# Fitting a nanobody to a VapB-type antitoxin

The target was a VapB-type antitoxin from Vulcanisaeta, or possibly one domain of it. Its binding site lay mostly on helices, with a neighbouring strand and loop, and mixed hydrophobic side chains with charged ones.

Target sequence: MSIDIPEEIRRIVEEITINKLSDIKGKTETLSFVDSVIEELRKRGINLNDDLEAMVRPYIVDILWTLRKRGTVSMDDDLLHFSVTKQGS

Starting nanobody: QVQLQESGGGLVQAGGSLRLSCAASGSLSGMIFMGWYRQAPGKEREFVAAITSFGGTYYRDSVKGRFTISRDNAKNTVYLQMNSLKPEDTAVYYCAALLYEGGGYYDYWGQGTQVTVSS

The two are predicted to dock like this:
Amino acid sequence: MSIDIPEEIRRIVEEITINKLSDIKGKTETLSFVDSVIEELRKRGINLNDDLEAMVRPYIVDILWTLRKRGTVSMDDDLLHFSVTKQGS
Amino acid sequence: QVQLQESGGGLVQAGGSLRLSCAASGSLSGMIFMGWYRQAPGKEREFVAAITSFGGTYYRDSVKGRFTISRDNAKNTVYLQMNSLKPEDTAVYYCAALLYEGGGYYDYWGQGTQVTVSS
């Protein structure tokens, strides 16, 4: 992809994604989670044009796959569902 | 509409290598991820590897360290480098892509390419 996400928007997307993951209590549909992050961006007054939204949606998935490497998220064989794995502190 | 065309399948001895290619025609605007699934005779189709529009990758555990997925953005092509092949890797390999456009999600699939690993 040659279209970059502005750094300011990238940070906000990461913040929203991490915050929403802290509230997850079980198996979650990946694409519904992506939709919820997009909706939160809109609630904050961030309007994504079509080109930018086309980059932000896969960026959210990329964040989830990165967290899978850390063991924070596990994903189903079809990549359409995930759950959050937390250690008690 | 997106059309996906696989190539690179064939017969190889165990321990050998193959490189699969998946060329996309049409627009990949809105692509979430693109990757590979496989289906062996008498078994359900299973995920192998995928890559996002940002280059993040995800692999089935049984192929980690042996298979590498990559993408050439200029050619709209995804590659699967398969090393240290085992007879258990024998299957029809399908390319697939998930896109978001027009307010919805759409998946596209290729016709499949046969990979046969002999002992």

All structures and binding effects here were predicted by computation, not measured in experiments. Each variant was made from the working design, the best one so far, and compared with it. Residues are numbered sequentially along each chain, without an antibody numbering scheme.

## The CDR loops around target Arg57 and Pro58

I32L in CDR1 and Y100K in CDR3 together sharply decreased predicted affinity. Ile32 had rested against target Arg57, Pro58 and Val61, while Tyr100 had packed against Arg57 and hydrogen-bonded to it. The variant could not be placed reliably. A lysine beside that arginine may have been repelled, though neither substitution was tested alone.

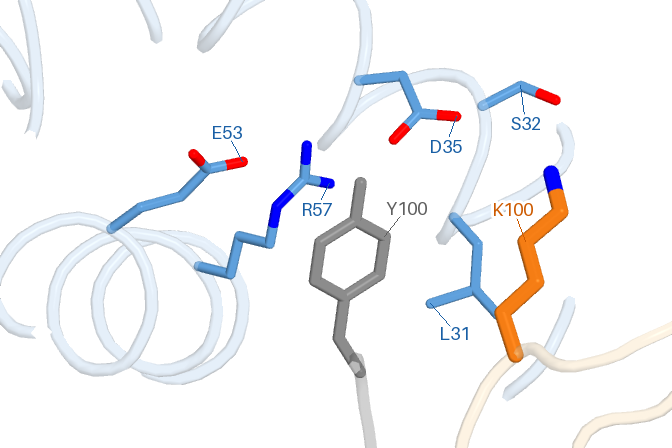
Y100K overlaid on the earlier pose, with the old side chain gray, the new one orange, and target residues including Glu53 and Arg57 blue. Here and below, any dashes link polar atoms that lie close in one sampled model; the text goes by what most predictions agree on, which may be fewer bonds.

The CDR1 pair G30E and I32Y was predicted to impair binding severely. Gly30 had only grazed target Ala54, and no dependable complex emerged after the change. Tyrosine may have been too bulky for the space Ile32 occupied, or the loop may have needed glycine's flexibility.

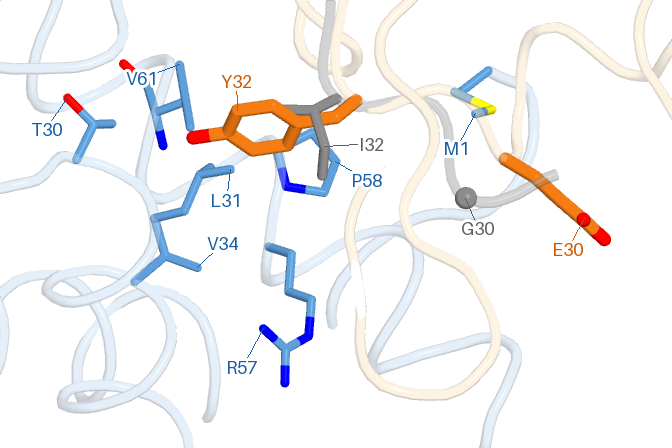
I32Y and G30E overlaid on the earlier pose, near target Leu31, Arg57, Pro58 and Val61.

With T52R and S53I in CDR2, predicted affinity fell steeply. Arg52 replaced threonine's hydrogen bond to target Asp62 with a salt bridge, while Ile53 lost serine's contact with target Pro58. The backbone of binder Gly56 also let go of Asp62, suggesting that the larger side chains disturbed the loop's fit.

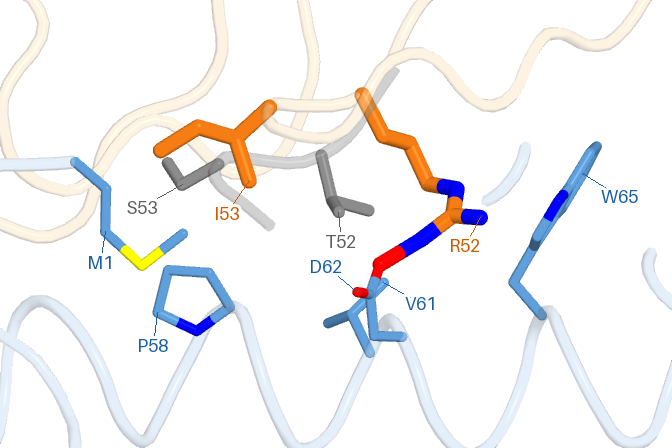
T52R and S53I beside target Pro58, Asp62 and Trp65.

Combining F54N in CDR2 with Y100Q in CDR3 greatly decreased predicted affinity. Phe54 had covered target Ile5, Met55, Pro58, Tyr59 and Asp62, and Tyr100 had lain against target Arg57. The variant's placement was uncertain. Small polar amides probably could not replace the broad packing surfaces of these rings.

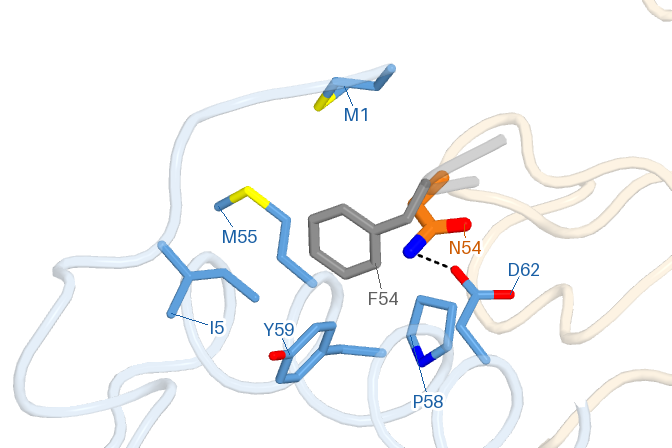
F54N among target Ile5, Met55, Pro58, Tyr59 and Asp62.

I32L in CDR1 with G56S in CDR2 was predicted to improve binding, and this variant became the working design. Ser56 kept the backbone hydrogen bond to target Asp62 and added side-chain bonds to Asp62 and Thr66, a plausible benefit of its small hydroxyl. Leu32 held target Pro58 and Val61 but left Arg57, and binder Tyr100 moved its hydrogen bond to target Glu53. Leucine's acceptance here hinted that Y100K had been the problem earlier.

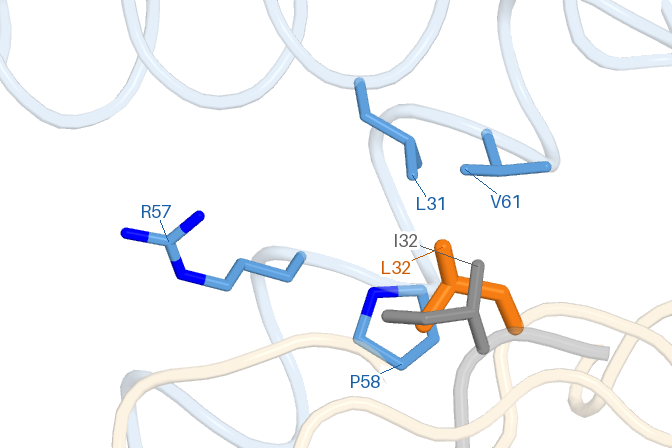
I32L with target Leu31, Arg57, Pro58 and Val61.

A large decrease in predicted affinity followed M31I in CDR1 and L98D in CDR3. Binder Met31 had made only glancing contact with target Pro58, whereas Leu98 had packed against target Leu31. No trustworthy pose was found, but pressing a carboxylate against that hydrophobic side chain would probably be costly.

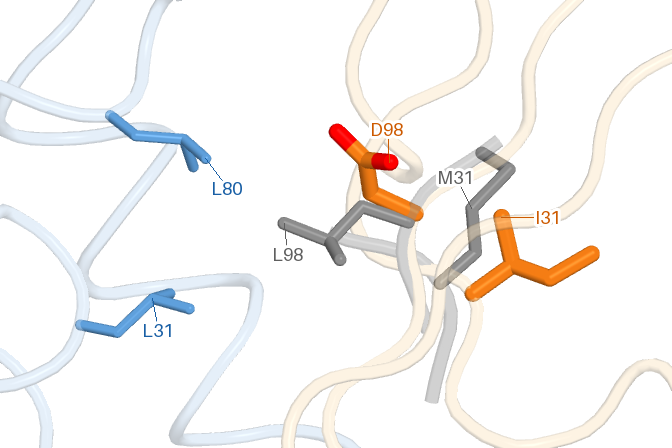
L98D and M31I overlaid on the earlier pose, with target Leu31 and Leu80.

G30D in CDR1 plus I51T in CDR2 was predicted to weaken binding greatly. Gly30 had only brushed target Ala54 and Pro58, as Ile51 had target Trp65, and the variant had no clear binding position. Such faint contacts did not explain the loss; loop shape may have mattered.

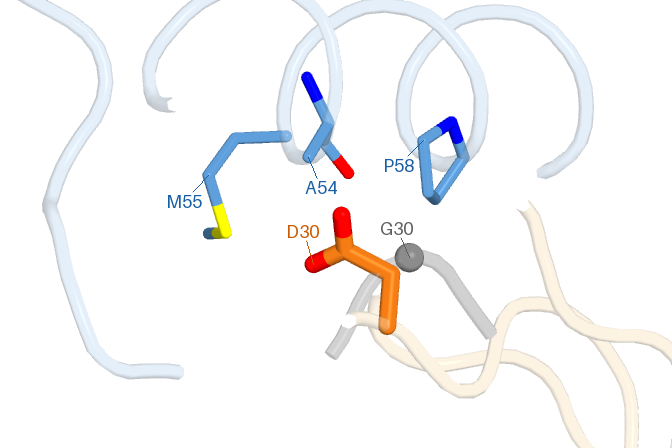
G30D overlaid on the earlier pose, near target Ala54, Met55 and Pro58.

Pairing the CDR1 reversion L32I with F54Y in CDR2 decreased predicted affinity. Ile32 regained contact with target Arg57. Tyr54 hydrogen-bonded to the backbone of target Met55 but lost phenylalanine's contact with target Ile5. The new bond may not have repaid the cost of taking a hydroxyl out of water.

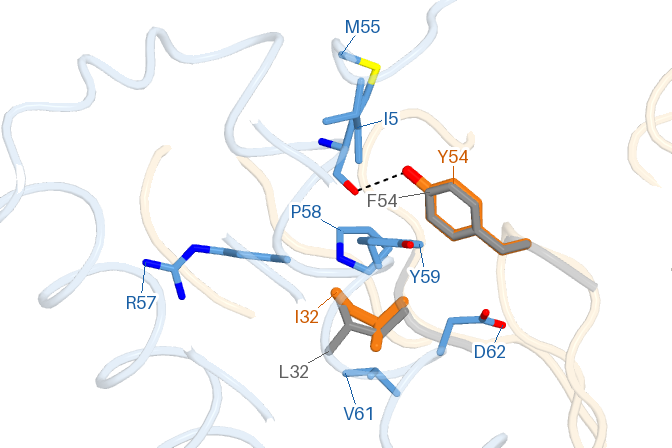
F54Y and L32I with target Ile5, Met55, Arg57, Pro58 and Tyr59.

## Target Trp65 and the charged patches on either side

Introducing T52Y and S56Y into CDR2 lowered predicted affinity drastically. Thr52 and Ser56 had both hydrogen-bonded to target Asp62, with Ser56 also reaching Thr66. The variant gave no convincing complex. Tyrosine carries its hydroxyl much farther from the backbone, probably too far for this close fit.

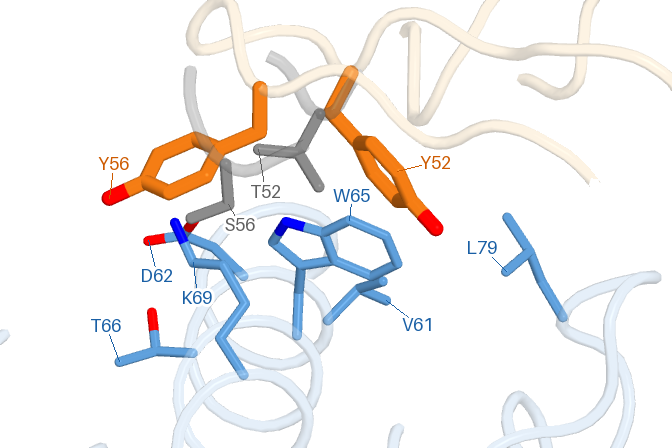
T52Y and S56Y near target Asp62, Trp65, Thr66 and Lys69.

F33Y in CDR1 and Y58K in CDR2 increased predicted affinity, and both were carried forward. Tyr33 touched target Trp65 and Leu79, as phenylalanine had. Lys58 preserved the packing against target Trp65, Arg68, Met75 and Leu79 and added a salt bridge to Asp77. Binder Phe47 and Arg60 also engaged Asp77, and the backbone of binder Thr57 bonded to Arg68. These gains apparently outweighed placing lysine near the positive Arg68.

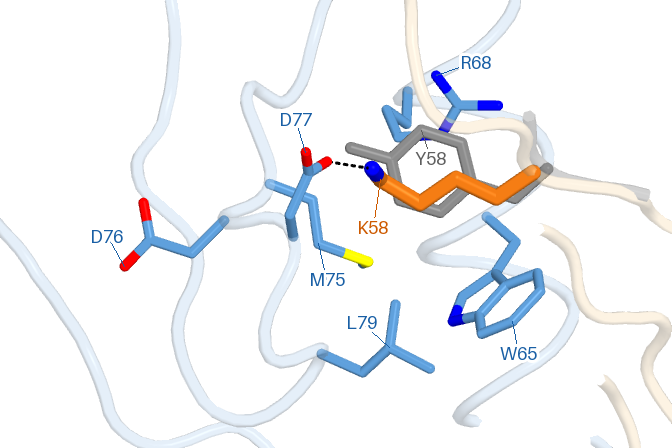
Y58K among target Trp65, Arg68, Met75, Asp77 and Leu79.

Predicted affinity dropped sharply with G30S in CDR1 and Y105F in CDR3. Tyr105 had leaned on target Leu31 and hydrogen-bonded to Asp35 and Arg57, while Gly30 had scarcely met the target. No reliable pose remained. The missing tyrosine hydroxyl was a likely cause, although replacing glycine could also have contributed.

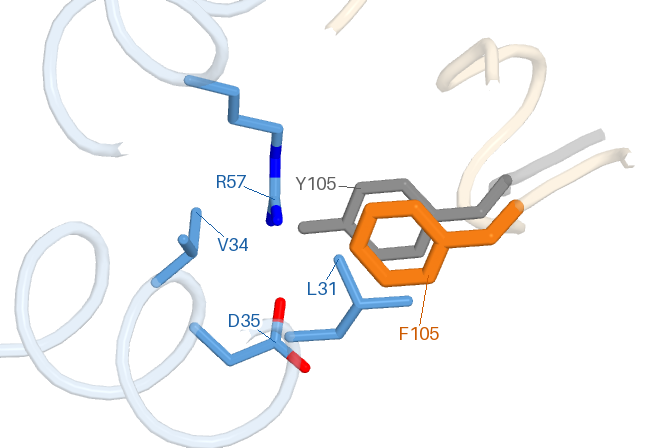
Y105F beside target Leu31, Val34, Asp35 and Arg57.

The CDR2 substitutions S53G and K58L were predicted to impair binding. Gly53 largely gave up serine's contact with target Met1. Leu58 still touched target Trp65 and Arg68 but lost Met75, Leu79 and the Asp77 salt bridge, and binder Thr57 lost its bond to Arg68. Hydrophobicity alone seemed a poor replacement for lysine's reach and charge.

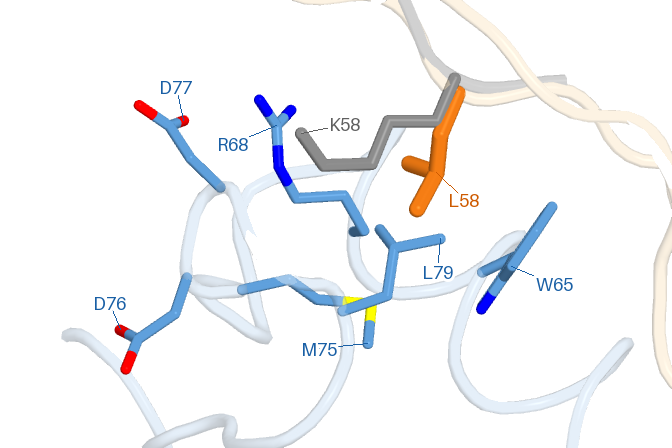
K58L with target Trp65, Arg68, Met75, Asp77 and Leu79.

L32F in CDR1 together with S56I in CDR2 strongly decreased predicted affinity. Phe32 added target Leu31 and Arg57 to leucine's contacts. Ile56 lay against target Trp65 and Lys69 but lost the hydrogen bonds to Asp62 and Thr66. Extra packing apparently could not make up for those polar interactions.

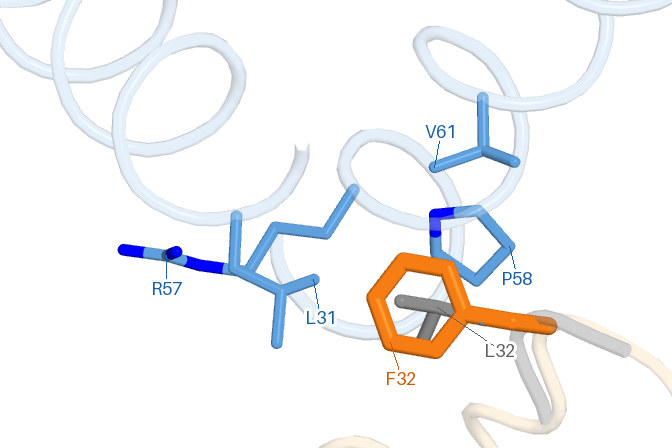
L32F near target Leu31, Arg57, Pro58 and Val61.

The variant carrying S56G in CDR2 and Y105R in CDR3 was predicted to bind far more weakly. It removed the hydroxyls that had bonded to target Asp62 and Thr66 on one side and Asp35 and Arg57 on the other, and its pose was unresolved. Arg105 might have suited Asp35, but may also have been repelled by Arg57.

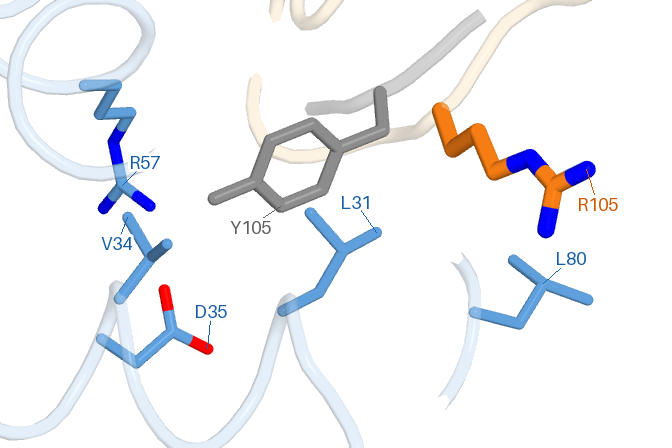
Y105R with target Leu31, Asp35, Arg57 and Leu80.

## Packing from the target's helix to its Leu79 loop

L32M in CDR1 and Y100W in CDR3 left predicted affinity essentially unchanged, so neither was kept. Met32 traded target Val61 for Arg57 while staying on Pro58. Trp100 retained tyrosine's packing against target Glu53 and Arg57 without the hydrogen bond to Glu53, suggesting that this bond was dispensable.

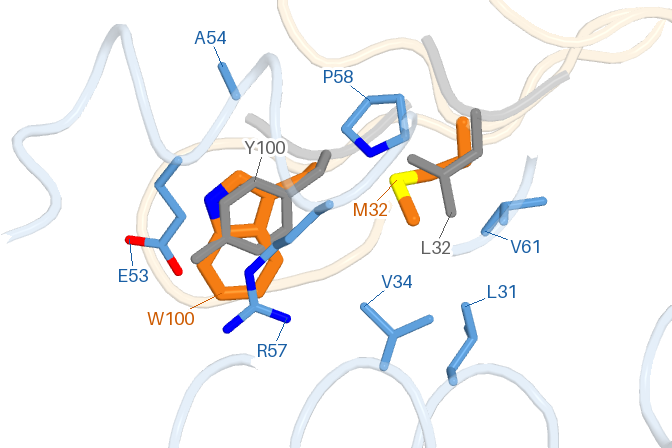
L32M and Y100W near target Glu53, Arg57, Pro58 and Val61.

Predicted affinity increased with Y33F in CDR1 and Y100W in CDR3, and both entered the working design. Phe33 kept target Trp65 and Leu79 and also reached Leu80, while Trp100 again covered target Glu53 and Arg57. A ring without a hydroxyl may have suited the leucine patch better, but the two substitutions' effects were not separated.

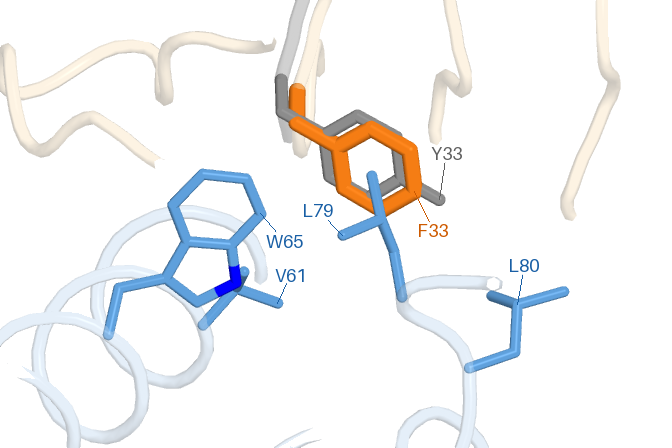
Y33F among target Val61, Trp65, Leu79 and Leu80.

The CDR2 reversions S56G and K58Y were predicted to impair binding heavily. Gly56 retained only its backbone bond to target Asp62. Tyr58 packed much as lysine had, but exchanged the salt bridge with target Asp77 for a hydrogen bond to the Met75 backbone. This supported the value of Ser56 and Lys58 as a pair.

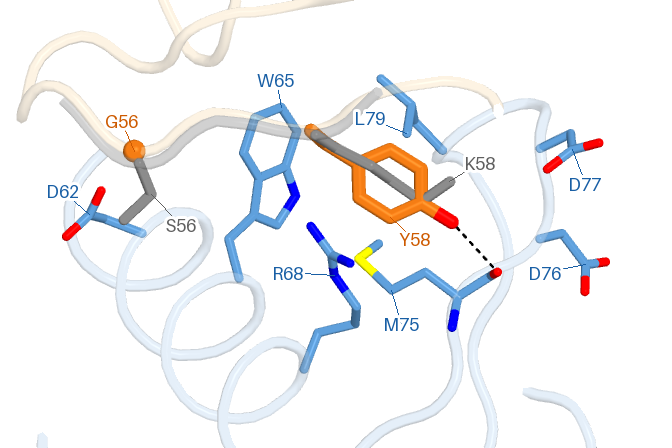
K58Y and S56G with target Asp62, Trp65, Arg68, Met75 and Asp77.

L32M and F33L, neighbours in CDR1, produced a large decrease in predicted affinity. Met32 again shifted from target Val61 to Arg57, while Leu33 gained Val61 and lost target Leu80. Because methionine had appeared in a neutral variant, losing the aromatic ring against target Trp65 seemed the likelier cause.

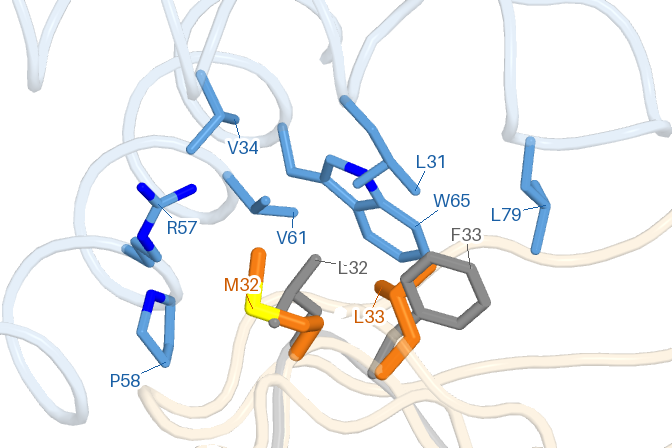
L32M and F33L beside target Arg57, Pro58, Val61, Trp65 and Leu79.

## The whole interface

The best design carried I32L, G56S, Y58K and Y100W, with position 33 back at its original phenylalanine. Its predicted affinity was far higher than that of the starting nanobody, and its interface was modelled with confidence.

Best design: QVQLQESGGGLVQAGGSLRLSCAASGSLSGMLFMGWYRQAPGKEREFVAAITSFGSTKYRDSVKGRFTISRDNAKNTVYLQMNSLKPEDTAVYYCAALLWEGGGYYDYWGQGTQVTVSS

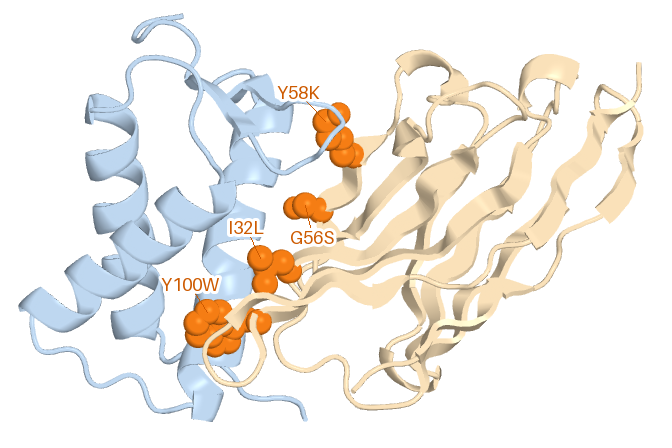
The whole final complex, with the target pale blue, the binder pale orange and side chains that differ from the start as orange spheres.

Since substitutions came in pairs, preferences at single positions remained inferences. Along the target's helices, the predictions favored a medium aliphatic side chain at binder position 32 against Pro58 and Val61, phenylalanine at 54 over Pro58 and Tyr59, and leucine at 98 against Leu31. They also favored phenylalanine at 33, spanning target Trp65, Leu79 and Leu80, and a large aromatic at 100 across target Glu53 and Arg57.

The target's aspartates were best served by well-placed polar partners: the binder's small Thr52 and Ser56 for Asp62, Lys58 and framework Arg60 for Asp77, and the Tyr105 hydroxyl for Asp35.

The predictions disfavored variants with bulky residues at binder positions 52 or 56, aromatics at 32, charges at 98, 100 or 105, or no ring at 33 or 54. Every variant that replaced binder Gly30 also fared badly, despite its minimal contact. Extra packing was no remedy when the hydrogen bonds around target Asp62 were lost.